An aspartate on a short helix of the target, a bacterial MaoC-like domain-containing protein, sits amid the site studied here, with an exposed strand and several loops around it. The binder is a 91-residue minibinder that meets this surface with its own strands and loops.

Target sequence: MSLTAPVYLEDLALGMEFRSAEHALDEAQIVSFARQFDPQPFHLDAEAAKGTFFQGLAASGWHTAAITMRLLVDSLVFSQGIIGAGGQIDWPRATRPGDVLHVLSKIIDIQLSRSKADRGMVVVESHTLNQNNEVCQRLIAKLIAFRRPEV

Starting binder sequence: LDGLTVSYKDGDEEITYEISDDYEIPTELESESGNPVVSVKFTDDDGNIVYIALELKKDKNGELKYFALSIFILKDGFTYKIPEEKITVEQ

The two are predicted to dock like this:
Amino acid sequence: MSLTAPVYLEDLALGMEFRSAEHALDEAQIVSFARQFDPQPFHLDAEAAKGTFFQGLAASGWHTAAITMRLLVDSLVFSQGIIGAGGQIDWPRATRPGDVLHVLSKIIDIQLSRSKADRGMVVVESHTLNQNNEVCQRLIAKLIAFRRPEV
Amino acid sequence: LDGLTVSYKDGDEEITYEISDDYEIPTELESESGNPVVSVKFTDDDGNIVYIALELKKDKNGELKYFALSIFILKDGFTYKIPEEKITVEQ
């Protein structure tokens, strides 16, 4: 309903916030992602993960990033999609089986493009939070946002 | 900006905001045509944070008027957009 309407550059303001839906994470998801993309023992097997840095099964940080991207697609409904031009990512807390994740995003910078009149660069700070509202990932992304079409 | 009234319909109910000179303006931009675009931010009577994007441009009579581009309402952490076609501005 309200969040399905396209968001144009002119709609955005500094400090504007966006909240995603939730994603329930389980062991099967963690192992499946790790087998494909990050096959380390502490991401593959709960028993093997004991006594490691993680002290138990944890999702790959890149899995948390993929979940975040999935949640952003439906919460940052930019008119031409989410088109990234770079960013910074931190993982202050592991994500684990049973976690329920959501993303809170804030517009922290808006810069008009002087070379391309139809767009600007928007910097978005996204925090991926678990069920206890603890930050599991911080993402600062530079995104391209397009202006409203001419009438 | 003082003296603008911005309204939209939510079902059968009409919601009206009166813009005053004590509203925040967190962002000022330009449209593609170079017209000023301002974002007005305030907290409504229910505690929701509201953003209204306004473009200053000439109407059909050549007079400078504000036109609303959108209203964003942050309610309980969720963001709702009111699109341009549902917004009325009186000035």

All structures and outcomes here are computed predictions, and none has been measured in the lab. Each step mutates the template, the best binder so far.

## Step 1: Leu29 to Phe, Glu32 to Asn

The binder's Leu29 rests against target Ile110 and Leu112, while its Glu32 lies by target Arg147 and the like-charged Glu150. With both mutated, the modelled interaction gets weaker, and the template stays. Asn32 gains a hydrogen bond to the backbone of target Arg148, but Phe29 leaves target Ile110 for Leu9 and Glu10. The ring may fit poorly, though either mutation could be responsible.

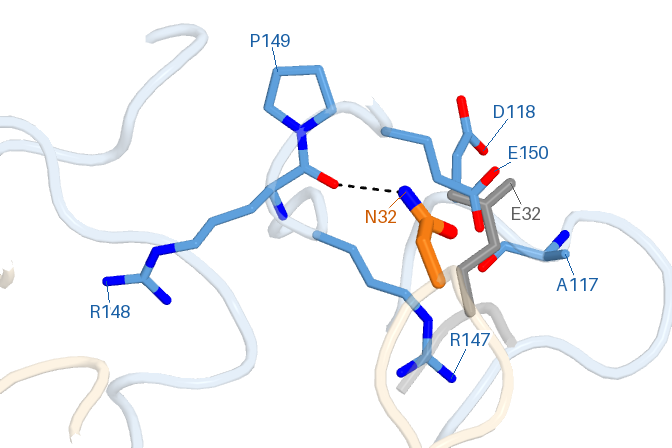
Glu32 to Asn, with the old side chain gray, the new one orange and target residues, including Arg147, Arg148 and Glu150, blue. In every panel, a dashed line is a polar contact in that particular model; only those that persist from model to model count as bonds in the text.

## Step 2: Glu30 to Lys, Thr79 to Ile

The backbone of binder Glu30 hydrogen-bonds to target Arg147. Binder Thr79 bonds to the target's Glu17 backbone and touches its Phe18. The pair is predicted to be strongly deleterious and is dropped. No reliable binding arrangement emerges, so the loss of threonine's hydroxyl and a positive charge near the arginine are only candidate causes.

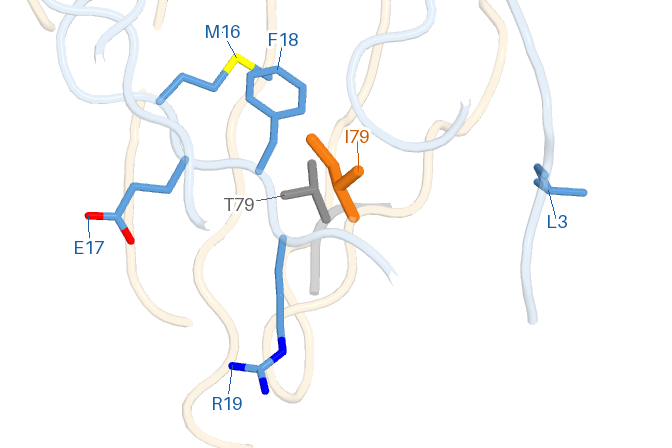
Thr79 to Ile beside target Glu17, Phe18 and Arg19.

## Step 3: Ala53 to Lys

Ala53, on a binder strand, just grazes target Glu10 and Asp11. Lysine is computed to be highly unfavorable and is not kept. The binder cannot be placed with confidence; despite the complementary charge, there may be too little room for so long a side chain.

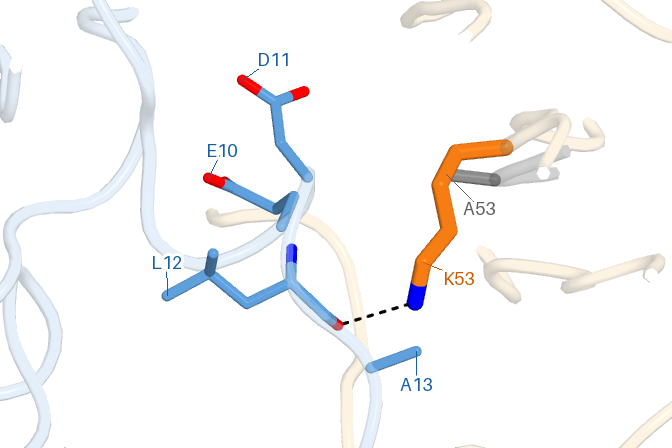
Ala53 to Lys near target Glu10 and Asp11.

## Step 4: Val37 to Lys, Ser70 to Lys

Binder Val37 brushes target Glu10, and Ser70, in a binder loop, hydrogen-bonds to target Asp11. The modelled interaction gets much weaker, leaving the template unchanged. The variant has no dependable placement. Crowding at the acidic helix is plausible, but the lysines cannot be judged separately.

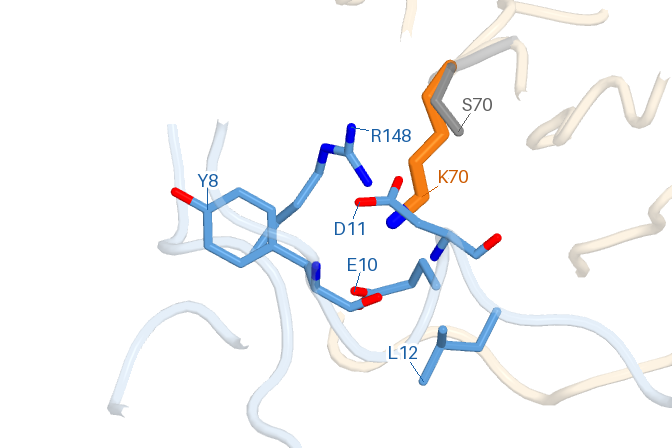
Ser70 to Lys, laid onto the template's pose, near target Glu10, Asp11 and Arg148.

## Step 5: Leu29 to Ala, Ser70 to Tyr

In the template, Leu29 covers target Ile110 and Leu112, and Ser70 bonds to target Asp11. These mutations are predicted to destabilize the complex severely and are discarded. The binding mode becomes uncertain. Alanine may leave the hydrophobic patch bare, and tyrosine may be too large for serine's place.

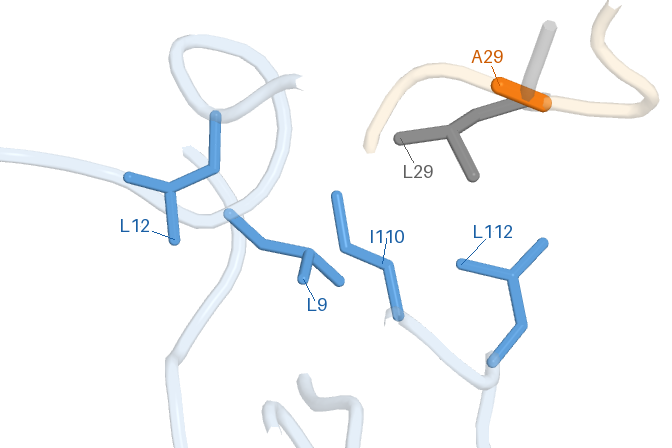
Leu29 to Ala, overlaid on the template's pose, with target Ile110 and Leu112.

## Step 6: Glu30 to Tyr, Phe78 to Trp

Binder Glu30 holds target Arg147 through a backbone hydrogen bond, and binder Phe78 lies against target Arg19. The combination is computed to be unfavorable, so the template stands. Tyr30 keeps the bond and adds contact with target Leu112, while Trp78 moves to target Ser20. Binder Thr27 loses target Ala13 and Leu14, and binder Leu74 loses target Glu17, suggesting that the added bulk shifts the binder.

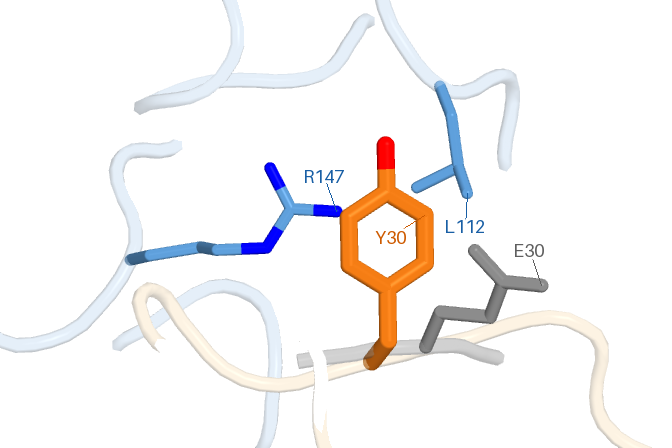
Glu30 to Tyr with target Leu112 and Arg147.

## Step 7: Thr27 to Val, Lys81 to Phe

Binder Thr27 touches the target's Ala13 and hydrogen-bonds to its Leu14 backbone. Binder Lys81, though close to target Arg148, forms a salt bridge with target Asp11 and bonds to the backbone of target Pro6. The prediction is strongly deleterious, and neither mutation is retained. No trustworthy complex results, perhaps because these nonpolar side chains cannot replace the polar links.

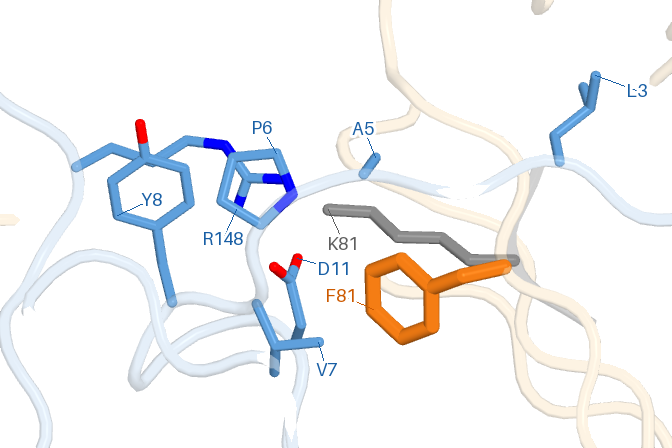
Lys81 to Phe among target Pro6, Asp11 and Arg148.

## Step 8: Tyr51 to Glu

From a binder strand, Tyr51 leans on the target's Ala13 and Met16 and hydrogen-bonds to its Gly15 backbone. Glutamate makes the modelled interaction far weaker and is set aside. The binder's position is unresolved; a likely cause is the exchange of a ring for a charge against a largely nonpolar surface.

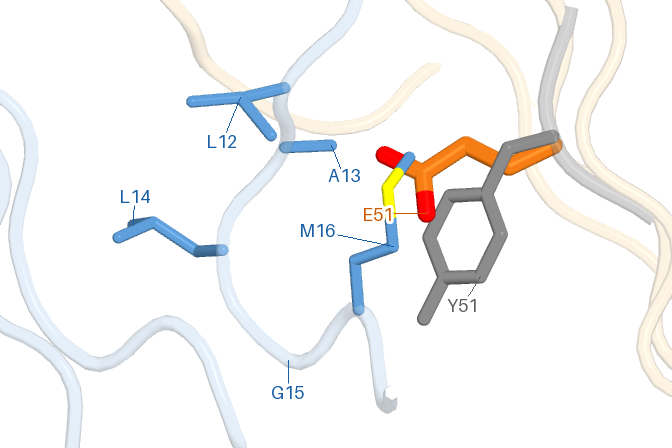
Tyr51 to Glu, laid onto the template's pose, by target Ala13, Gly15 and Met16.

## Step 9: Ser39 to Ile, Lys81 to Val

Binder Ser39 scarcely reaches target Ala13, whereas binder Lys81 engages target Pro6 and Asp11. Together the mutations are predicted to destabilize the complex greatly, and the template remains. There is no convincing arrangement to inspect. Valine cannot form the salt bridge, although the bulk of Ile39 may also matter.

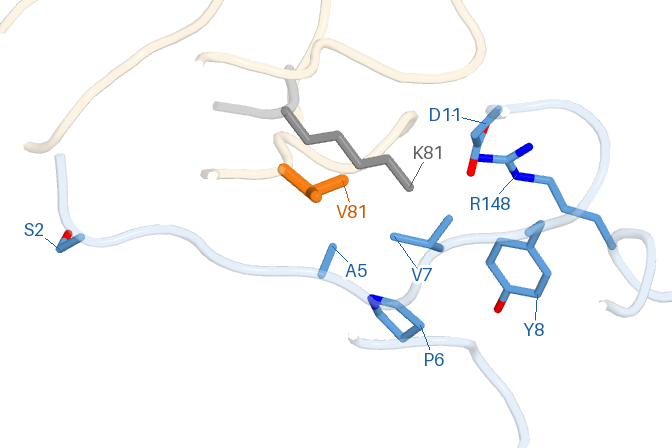
Lys81 to Val near target Pro6, Asp11 and Arg148.

## Step 10: Ala53 to Asn

The binder's Ala53 makes only glancing contact with target Glu10 and Asp11. Asparagine is computed to be very unfavorable and is rejected. As with lysine, the binder finds no clear placement, which suggests that this spot has little room for longer polar side chains.

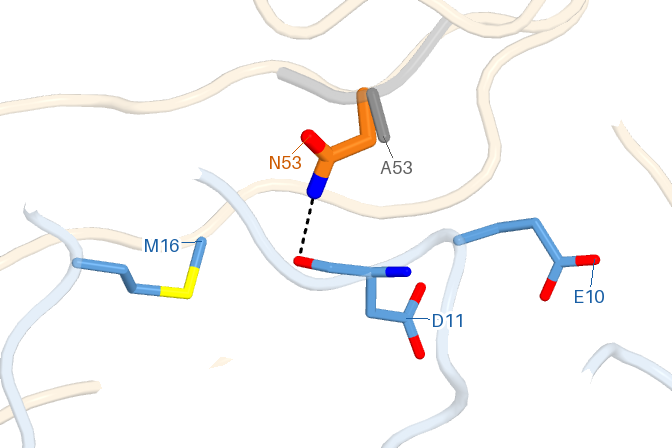
Ala53 to Asn with target Glu10, Asp11 and Met16.

## Step 11: Thr27 to Trp, Gly77 to Glu

Both positions lie in binder loops, Thr27 meeting the target's Ala13 and Leu14 backbone, and Gly77 skimming its Arg19. The pair is predicted to be neutral and is not adopted. Trp27 spreads over target Ala13, Leu14 and Ile110 without threonine's hydrogen bond, Glu77 meets target Arg19, and binder Pro26 reaches target Ala13. Meanwhile, binder Leu29 and Phe78 lose target Ile110 and Arg19 respectively, so gains and losses may cancel.

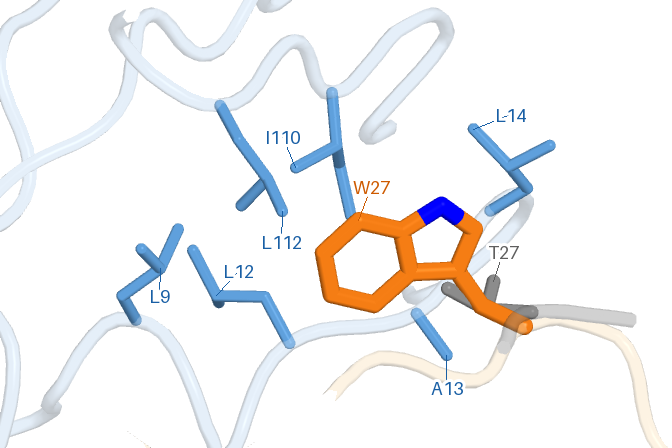
Thr27 to Trp near target Ala13, Leu14 and Ile110.

## Step 12: Ala53 to Pro

Binder Ala53 still sits just within reach of target Glu10 and Asp11. Proline is predicted to be beneficial, and this variant becomes the template. Pro53 settles against target Asp11, while binder Phe72 loses target Phe18 and binder Glu84 loses its salt bridge to target Arg148. A compact, rigid ring may fit where lysine and asparagine do not, but the contacts alone do not explain the gain.

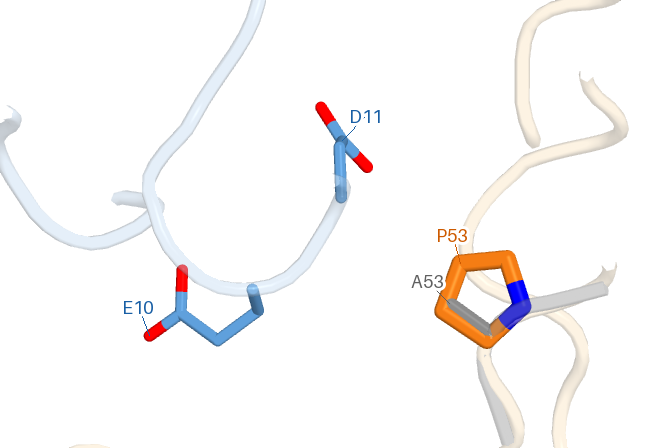
Ala53 to Pro beside target Glu10 and Asp11.

## Step 13: Tyr51 to Trp, Lys81 to Ser

In the new template, Tyr51 contacts target Ala13 and Met16, and Lys81 engages target Ala5, Pro6 and Asp11. The modelled interaction gets much weaker, and both mutations are dropped. Trp51 retains only target Met16, and Ser81 merely brushes target Leu3 and Ala5. Binder Ser70 also loses its bond to target Asp11. New contacts elsewhere, with target Ala5, Glu10 and Asp118, apparently cannot make up for these losses.

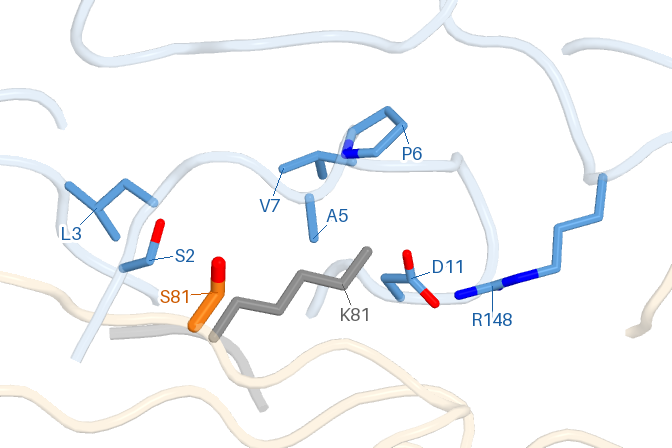
Lys81 to Ser with target Ala5, Pro6 and Asp11.

## Step 14: Val37 to Ile, Leu74 to Ile

On the binder's strands, Val37 now rests against target Glu10 and Leu74 against target Glu17. This pair is predicted to stabilize the complex, and both join Pro53 in the template. Ile37 keeps its contact, Ile74 draws back from target Glu17, and binder Asp76 gains a backbone hydrogen bond to target Arg19. Isoleucine suits strands and may refine the fit, though neither mutation can be credited alone.

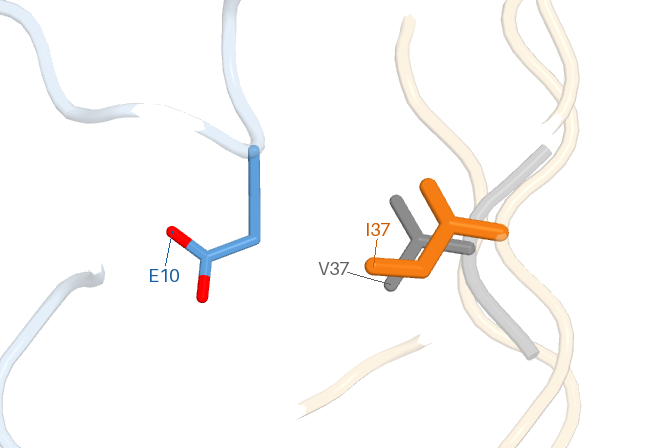
Val37 to Ile next to target Glu10.

## Step 15: Ser33 to Arg, Tyr51 to Thr

Binder Ser33 hydrogen-bonds to target Glu150, and binder Tyr51 spans target Ala13, Gly15 and Met16. The result is computed to be strongly unfavorable, so the template holds. Arg33 forms a salt bridge with target Glu150, but Thr51 reaches only target Met16, and binder Tyr80 loses target Ser2. Losing tyrosine's reach at position 51 probably outweighs the new charge pair.

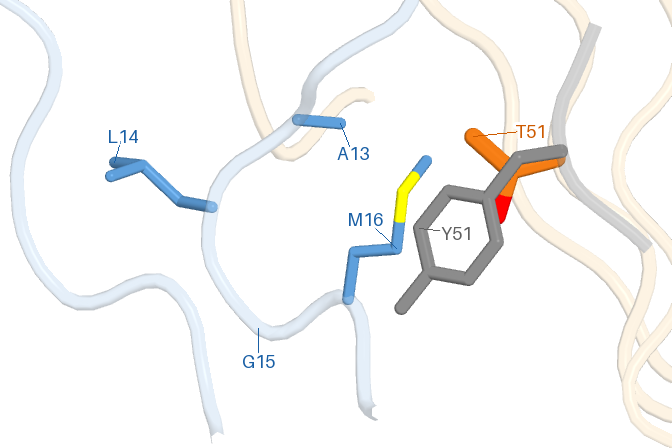
Tyr51 to Thr by target Ala13, Gly15 and Met16.

## Step 16: Tyr51 to Ile, Glu84 to Asp

Binder Tyr51 has the same partners as before, while binder Glu84 hardly touches target Arg148. These mutations are predicted to be highly deleterious and are not carried forward. Binder Asp84 gains a salt bridge and Ser70 a hydrogen bond to target Arg148, and Pro53 closes on target Asp11. Ile51, however, loses the target's Ala13 and Gly15, which again points to the tyrosine.

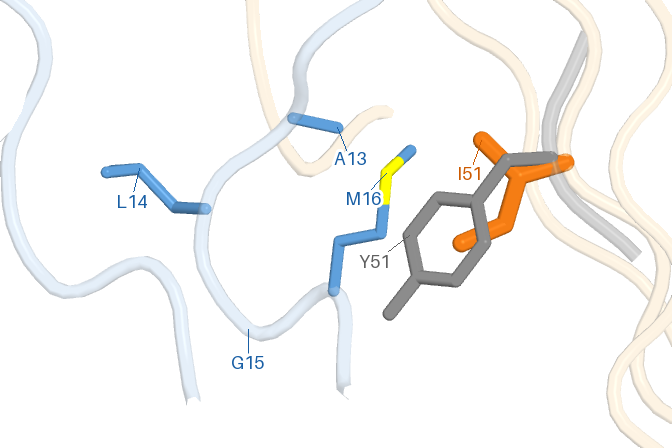
Tyr51 to Ile with target Ala13, Gly15 and Met16.

## What the target wants

The best design carries Val37 to Ile, Ala53 to Pro and Leu74 to Ile. It is computed to be far more favorable than the start, with a confidently modelled interface.

Final binder sequence: LDGLTVSYKDGDEEITYEISDDYEIPTELESESGNPIVSVKFTDDDGNIVYIPLELKKDKNGELKYFALSIFIIKDGFTYKIPEEKITVEQ

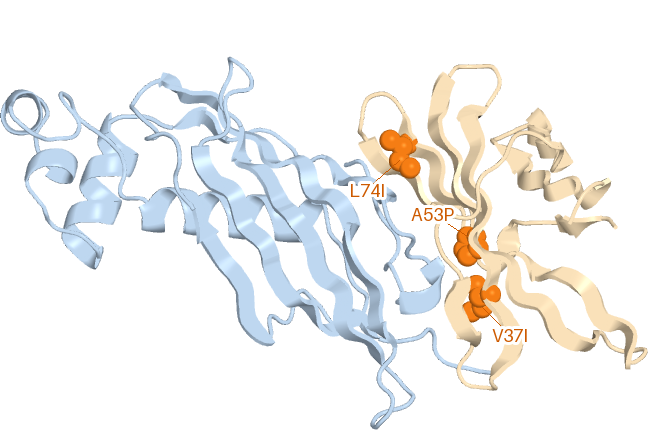
The final complex, with the target pale blue, the binder pale orange and side chains that differ from the start as orange spheres.

The predictions favor tyrosine at binder position 51, with a ring for target Ala13 and Met16 and a hydroxyl for the target's Gly15 backbone. They also favor serine at 70 and lysine at 81 as polar partners for target Asp11, although these were only changed alongside other positions. Compact proline is preferred at 53, and isoleucines at 37 and 74 as a pair.

Around this core, binder Leu29 covers target Ile110 and Leu112, binder Phe72 covers target Val7 and Met16, and binder Phe78 and Thr79 follow the target strand from Glu17 to Arg19. The predictions argue against replacing Tyr51, removing the partners of target Asp11, or crowding the target's acidic helix with longer polar side chains, even positively charged ones.